# Designing a minibinder against carbon monoxide dehydrogenase

A lysine rises from a β-sheet, offering a positive charge among aromatic and methionine side chains. It belongs to our target, carbon monoxide dehydrogenase from Bacillales (possibly a single domain), which also presents a hydrophobic N-terminal helix. What should an 86-residue helical binder place against these surfaces?

Target sequence: MKKRFLIVLLLTGALINISINETVNAQSSDSPQPLEEFFPKIGYKTVESALKDFEQHYKKELKLPLRVPPISFTHRFGRFNNLDGDMNDTFELTMISDQFPQNHFKIDVRPVQHKIPFKKYISKVLKLKNGSDAAYINNPRFGFNMLVFERDGWQYMFGVDRDVSDKVTSEVLIEIANSIDYTNESIS

Starting binder: MTAEEVAKKLDEIFDGTDDESEETLIEQAKKLLSLFEEVQGDPELRDALWKAFVAKFKKENPDFGDRAERIAGALFAEIMWSLILR

In silico complex, binder last:
Amino acid sequence: MKKRFLIVLLLTGALINISINETVNAQSSDSPQPLEEFFPKIGYKTVESALKDFEQHYKKELKLPLRVPPISFTHRFGRFNNLDGDMNDTFELTMISDQFPQNHFKIDVRPVQHKIPFKKYISKVLKLKNGSDAAYINNPRFGFNMLVFERDGWQYMFGVDRDVSDKVTSEVLIEIANSIDYTNESIS
Amino acid sequence: MTAEEVAKKLDEIFDGTDDESEETLIEQAKKLLSLFEEVQGDPELRDALWKAFVAKFKKENPDFGDRAERIAGALFAEIMWSLILR
Repeated sequence: MKKRFLIVLLLTGALINISINETVNAQSSDSPQPLEEFFPKIGYKTVESALKDFEQHYKKELKLPLRVPPISFTHRFGRFNNLDGDMNDTFELTMISDQFPQNHFKIDVRPVQHKIPFKKYISKVLKLKNGSDAAYINNPRFGFNMLVFERDGWQYMFGVDRDVSDKVTSEVLIEIANSIDYTNESIS
Repeated sequence: MTAEEVAKKLDEIFDGTDDESEETLIEQAKKLLSLFEEVQGDPELRDALWKAFVAKFKKENPDFGDRAERIAGALFAEIMWSLILR
């Protein structure tokens, strides 16, 4: 079977609790399967649709940054991970390029009640415009450089491939984080 | 474990049987996940797995042509990102 590796990859995703869309996808194709055909199989859809599902699940608005990293992307996907129980339910945004594989930007959002602790990997702490702290993680243990911060009951985690860290610095990630607009935070 | 051993372990997950039963596919997925977990904290081993993974994906999906590396790289990154979140 030519697709055994792909099937095993999808099953590997299921084992680490990535949502997998197994609705009827009976399309057999002899042509190459591009990113826009494959990413839906691992639960990706439009950012707008995934955002609505996440907001309906938590009955609470999620604001996304208005800025993106200053590198080239060709595809933008959203995913709502609604897995076993409420504790792992997250929103994901992925921006990727079919021309530059290192151009990879991730946003992960979860309620702060389920936040991931990164305390021992923090490289430095930066300030957002609203005065709260953001933790920057630049550690070779990870394939991504990350910015982790909390706003309006959410933990946000930004990630960029380490290979673009010269263009997408901690200052760039802070500017992206500061572009999240919550009406009452500058006053409180 | 060495970089050469990573590539060998990846190939060995699929060796020794053509059985396509659900049980065998799930076991292969568990072994692949375990391999990802073994390398995630070591940049050199992670790079070795990335290279072997992309090579295997290209070989098994020749119809993707030049896009195969980009697709494989995106899938690899998704798995690694999700392991960070665990």

All structures and binding effects here are computed estimates that would need confirming by experiment. Each mutant is made from, and compared with, the best design so far, called the incumbent.

## 1. E60Y

Problem: Binder Glu60, on helix 3, only grazes target Lys2 and Phe5. What does an aromatic ring do here?

Solution: Predicted affinity is essentially unchanged, and the incumbent stays. The tyrosine lies against target Met1, Lys2 and Phe5, but some contacts with target Arg4 disappear, perhaps offsetting the added packing.

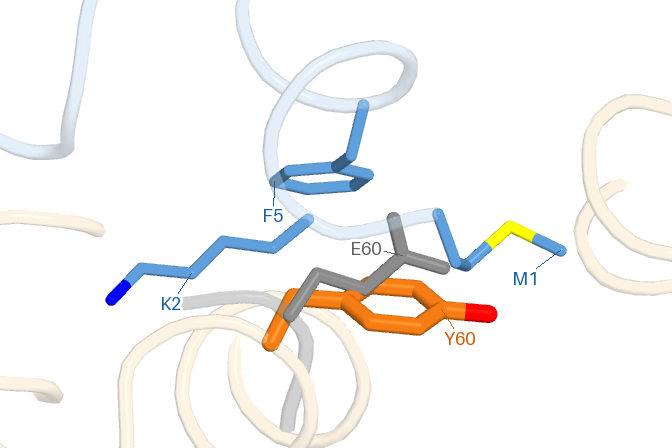
E60Y beside target Met1, Lys2 and Phe5, with the old side chain gray, the new one orange and target residues blue. Only one of the repeated predictions is pictured each time, with dashes for its possible hydrogen bonds; the discussion ignores those that don't recur across predictions.

## 2. L33I + K56T

Problem: Binder Leu33, on helix 2, rests on target Thr12, Leu15 and Ile16, while binder Lys56, on helix 3, touches target Phe5. How do two β-branched replacements fare?

Solution: The pair is expected to reduce affinity and is dropped. Both new residues keep the old partners, although packing on target Leu6 is lost elsewhere. β-branching may strain the helices, but neither edit can be singled out.

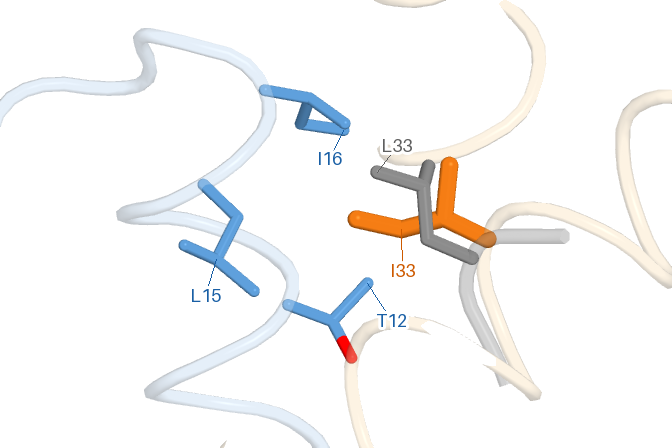
L33I with target Thr12, Leu15 and Ile16.

## 3. W81Y

Problem: Binder Trp81, on helix 4, covers target Lys106, Phe144, Met146, Met157 and Gly159. Can one aromatic stand in for another?

Solution: This mutant is far less likely to bind, by the model, and is discarded. It has no reliable bound structure, so we cannot read its contacts. Plausibly, tyrosine is too narrow and polar to cover the patch as the indole does.

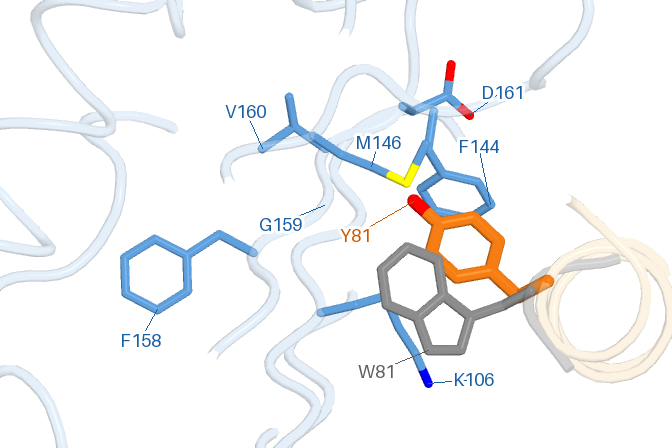
W81Y laid onto the incumbent's pose, near target Lys106, Phe144, Met146 and Gly159.

## 4. E20T

Problem: Binder Glu20, in a loop, touches target Met1 and hydrogen-bonds to its backbone. What happens with a shorter, neutral residue?

Solution: The edit is predicted to be tolerated, without displacing the incumbent. Threonine makes no lasting target contact, suggesting that the bond to this probably mobile chain end contributes little.

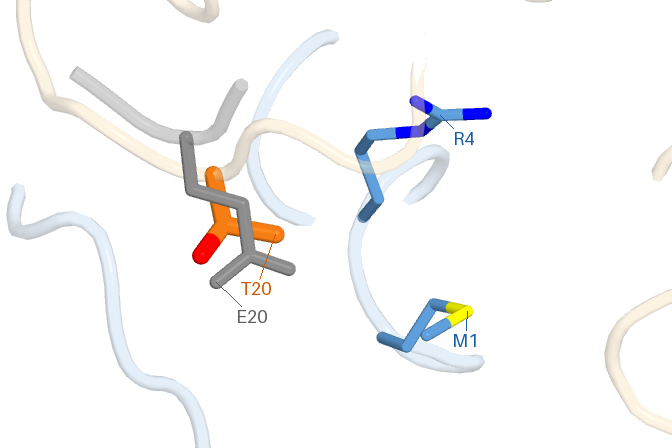
E20T near target Met1 and Arg4.

## 5. E78A

Problem: Binder Glu78, on helix 4, hydrogen-bonds to target Tyr44 and Thr94 and forms salt bridges with target Arg79 and Lys106. It also sits near the like-charged target Glu92. Which way does removing its charge tip the balance?

Solution: The result is a predicted loss, so glutamate stays. Alanine merely brushes target Tyr44 and Lys106. The polar network apparently outweighs any repulsion from the neighbouring acid.

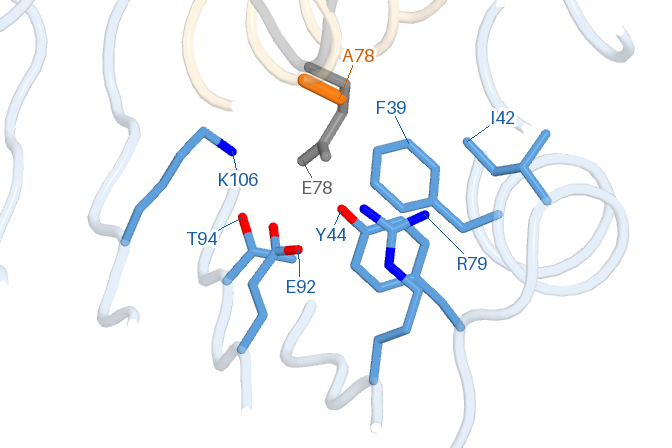
E78A among target Tyr44, Arg79, Glu92, Thr94 and Lys106.

## 6. L85T

Problem: Binder Leu85, at the end of helix 4, contacts target Asp108, Ile116 and Met157. How does a smaller, polar side chain compare?

Solution: L85T is expected to enhance affinity, and this mutant becomes the incumbent. Threonine keeps those partners, its backbone hydrogen-bonds to target Arg110, and binder Trp81 now reaches target Asp108. A compact polar residue may suit this partly charged rim better.

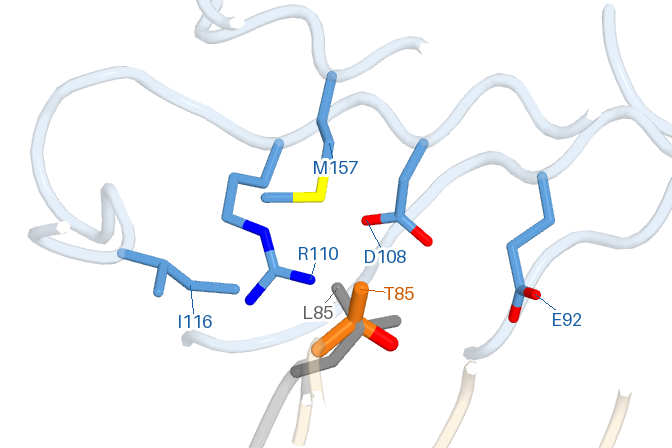
L85T with target Asp108, Arg110, Ile116 and Met157.

## 7. L33Y + A77G

Problem: Binder Leu33 still meets target Thr12, Leu15 and Ile16, and binder Ala77, on helix 4, now touches target His104. What follows from enlarging one and shrinking the other?

Solution: Together they give a predicted gain, and both are carried forward. Tyrosine packs against target Thr12 and Ile16, while glycine hardly meets target His104 and Phe144. Binder Leu32 gains contact with target Leu9, and binder Ala74 with target Ile96. The helices may settle more snugly, but we cannot divide the credit.

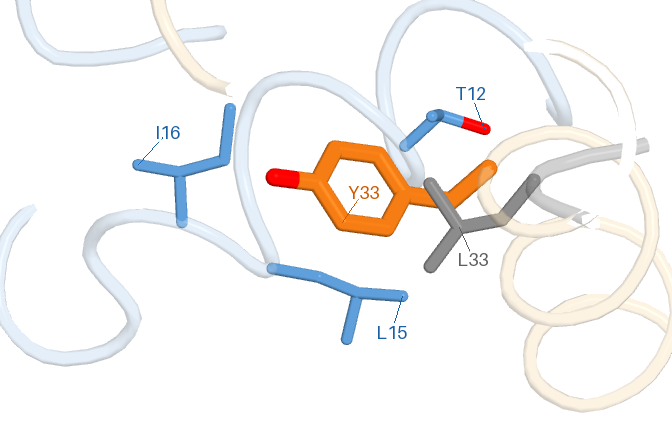
L33Y with target Thr12, Leu15 and Ile16.

## 8. W81Y

Problem: In the present incumbent, binder Trp81 touches target Asp108 as well as its original partners. How does tyrosine fare in this setting?

Solution: Again the edit is predicted to be severely damaging, and tryptophan is kept. No trustworthy complex emerges, which suggests that the adopted edits have not relieved the dependence on the larger ring.

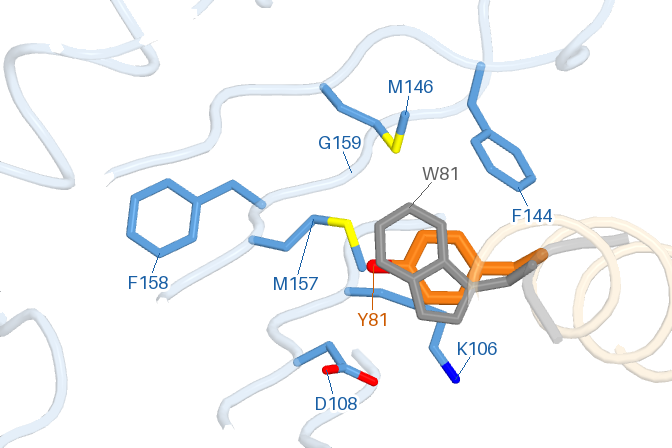
W81Y near target Lys106, Asp108, Phe144, Met146 and Met157.

## 9. A29P

Problem: Binder Ala29, on helix 2, sits against target Leu11 and Thr12, with a backbone hydrogen bond to the latter. What does proline do here?

Solution: By the model, the mutant is less likely to bind, so it is set aside. Proline contacts target Leu11 and Leu15 but loses Thr12 altogether. Its rigid ring, which leaves no backbone NH, probably disturbs the close fit between helices.

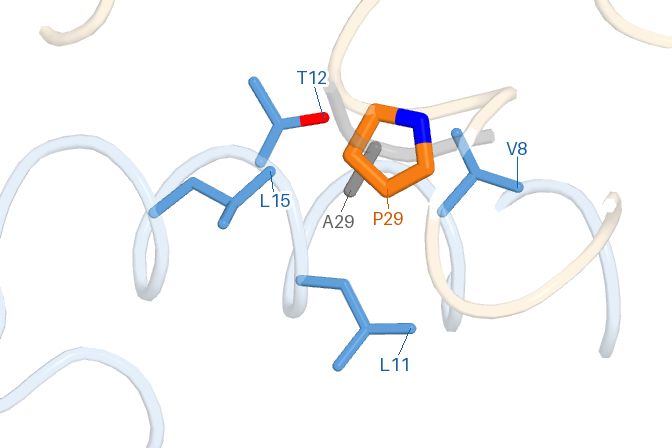
A29P with target Val8, Leu11, Thr12 and Leu15.

## 10. A74I

Problem: Binder Ala74, on helix 4, touches target Phe39 and Ile96. How does the site respond to more hydrophobic bulk?

Solution: A74I is predicted to be advantageous and joins the incumbent. Isoleucine keeps both partners and adds target Leu35 and Pro101, probably filling space that alanine left empty. The gain comes even though binder Glu78 loses its salt bridge to target Arg79.

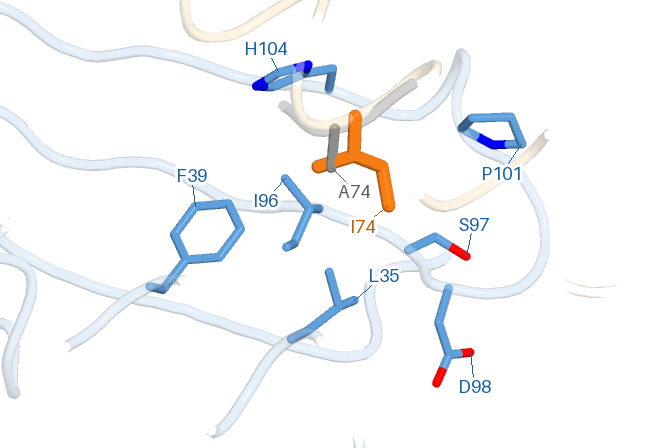
A74I among target Leu35, Phe39, Ile96 and Pro101.

## 11. E20S + F57M

Problem: Binder Glu20 now only skims target Met1 and Arg4, while binder Phe57, on helix 3, lies on target Phe5, Leu6 and Leu9. What do serine and methionine change?

Solution: Expected affinity barely moves, and neither edit is adopted. Serine hydrogen-bonds to target Arg4, while methionine keeps target Phe5 and Leu6 but loses Leu9. The effects could cancel, or both could be small.

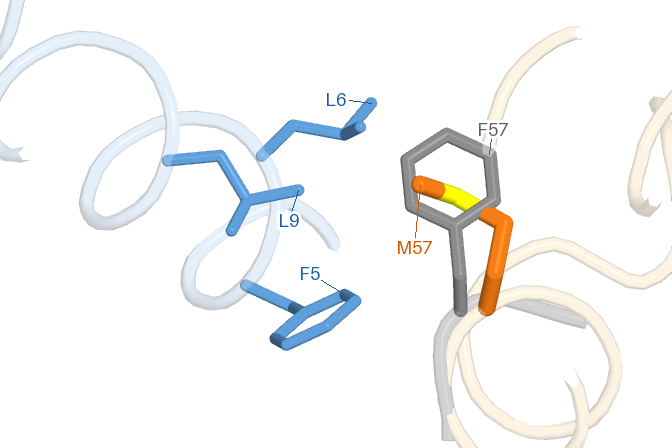
F57M with target Phe5, Leu6 and Leu9.

## 12. A29L

Problem: Binder Ala29 retains its contacts with target Leu11 and Thr12, including the backbone hydrogen bond. What about leucine, which is comfortable in helices?

Solution: A loss is predicted, and alanine remains. Leucine touches target Val8, Leu11, Thr12 and Leu15, but the hydrogen bond is gone. Taken with proline, this suggests a tight junction that prefers a small residue, however many neighbours a larger one reaches.

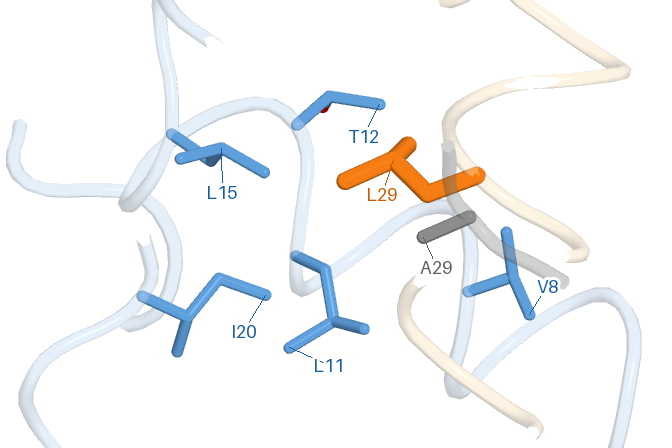
A29L with target Val8, Leu11, Thr12 and Leu15.

## 13. G77T

Problem: Binder Gly77 makes only glancing contact with target His104 and Phe144. Does giving it a side chain matter?

Solution: The edit is predicted to be neutral, so the incumbent stands. Threonine packs against both residues, with no evident net benefit. The bond from binder Ala29 to target Thr12 also disappears, so losing that bond alone may not explain the position 29 results.

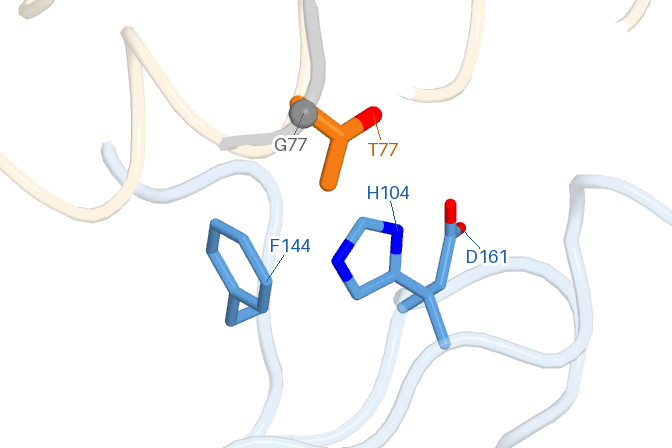
G77T with target His104 and Phe144.

## 14. E78H

Problem: Binder Glu78 now touches target Phe39, hydrogen-bonds to target Tyr44, Thr94 and His104, and pairs with target Lys106. Can histidine do the same job?

Solution: E78H is expected to reduce affinity and is not kept. Histidine touches target Ile42 and hydrogen-bonds to target Tyr44 and Lys106, but the salt bridge and the other hydrogen bonds vanish. As with alanine, the missing carboxylate is the likely cause.

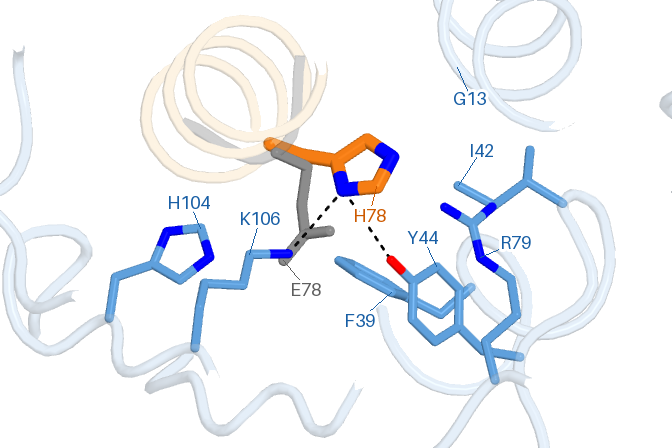
E78H among target Phe39, Ile42, Tyr44, His104 and Lys106.

## 15. D18G + I84V

Problem: Binder Asp18, in a loop, scarcely touches target Arg4, and binder Ile84, on helix 4, meets target Phe118, Phe142 and Met146. What does trimming both do?

Solution: The pair is predicted to be damaging, leaving the incumbent in place. Glycine remains marginal to target Arg4, and valine keeps target Phe118 and Met146 but loses Phe142. Poorer packing or a looser loop could be responsible, since neither edit is tested alone.

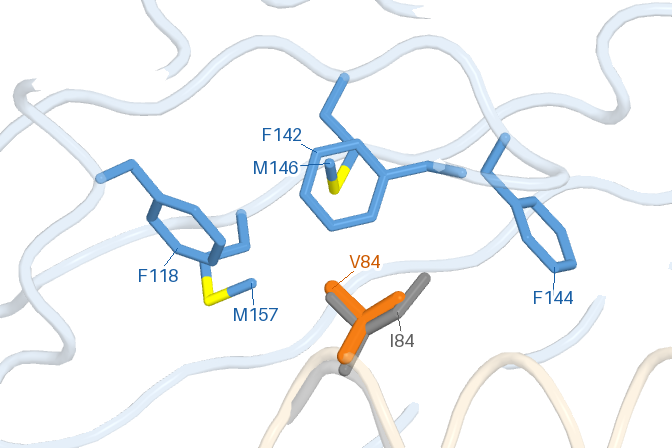
I84V with target Phe118, Phe142 and Met146.

## What the target wants

The best design is mutant 10, carrying L33Y + A74I + A77G + L85T. By the model, it is far more likely to bind than the starting design, and its interface is predicted with confidence.

Final binder: MTAEEVAKKLDEIFDGTDDESEETLIEQAKKLYSLFEEVQGDPELRDALWKAFVAKFKKENPDFGDRAERIAGILFGEIMWSLITR

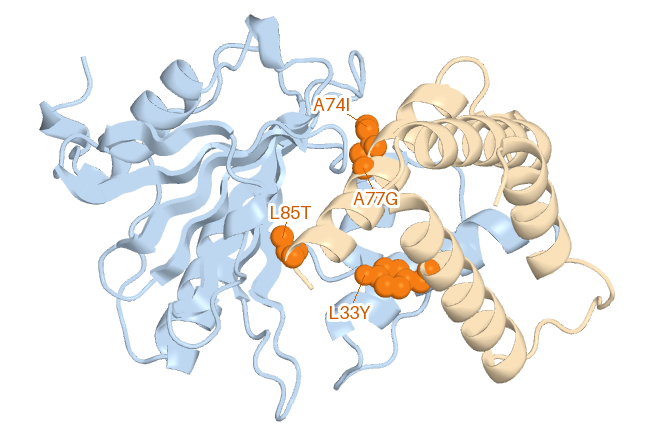
The final complex, with the target pale blue, the binder pale orange and side chains that differ from the start as orange spheres.

On binder helix 4, the predictions favor tryptophan at 81 over the target's aromatic and methionine patch, and glutamate at 78 facing target Lys106 and Tyr44. They also favor a larger hydrophobe, isoleucine, at 74, and compact, polar threonine at 85 beside target Asp108 and Arg110.

Against the target's N-terminal helix, they favor small alanine at binder position 29, with binder Phe14, Phe53 and Phe57 supplying hydrophobic cover. Binder Tyr33 and Gly77 are supported as a pair, and keeping binder Ile84 is prudent. Binder positions 20, 60 and 77 appear more forgiving.

The predictions argue against tyrosine at binder position 81, removing the acid at 78, and proline or extra bulk at 29.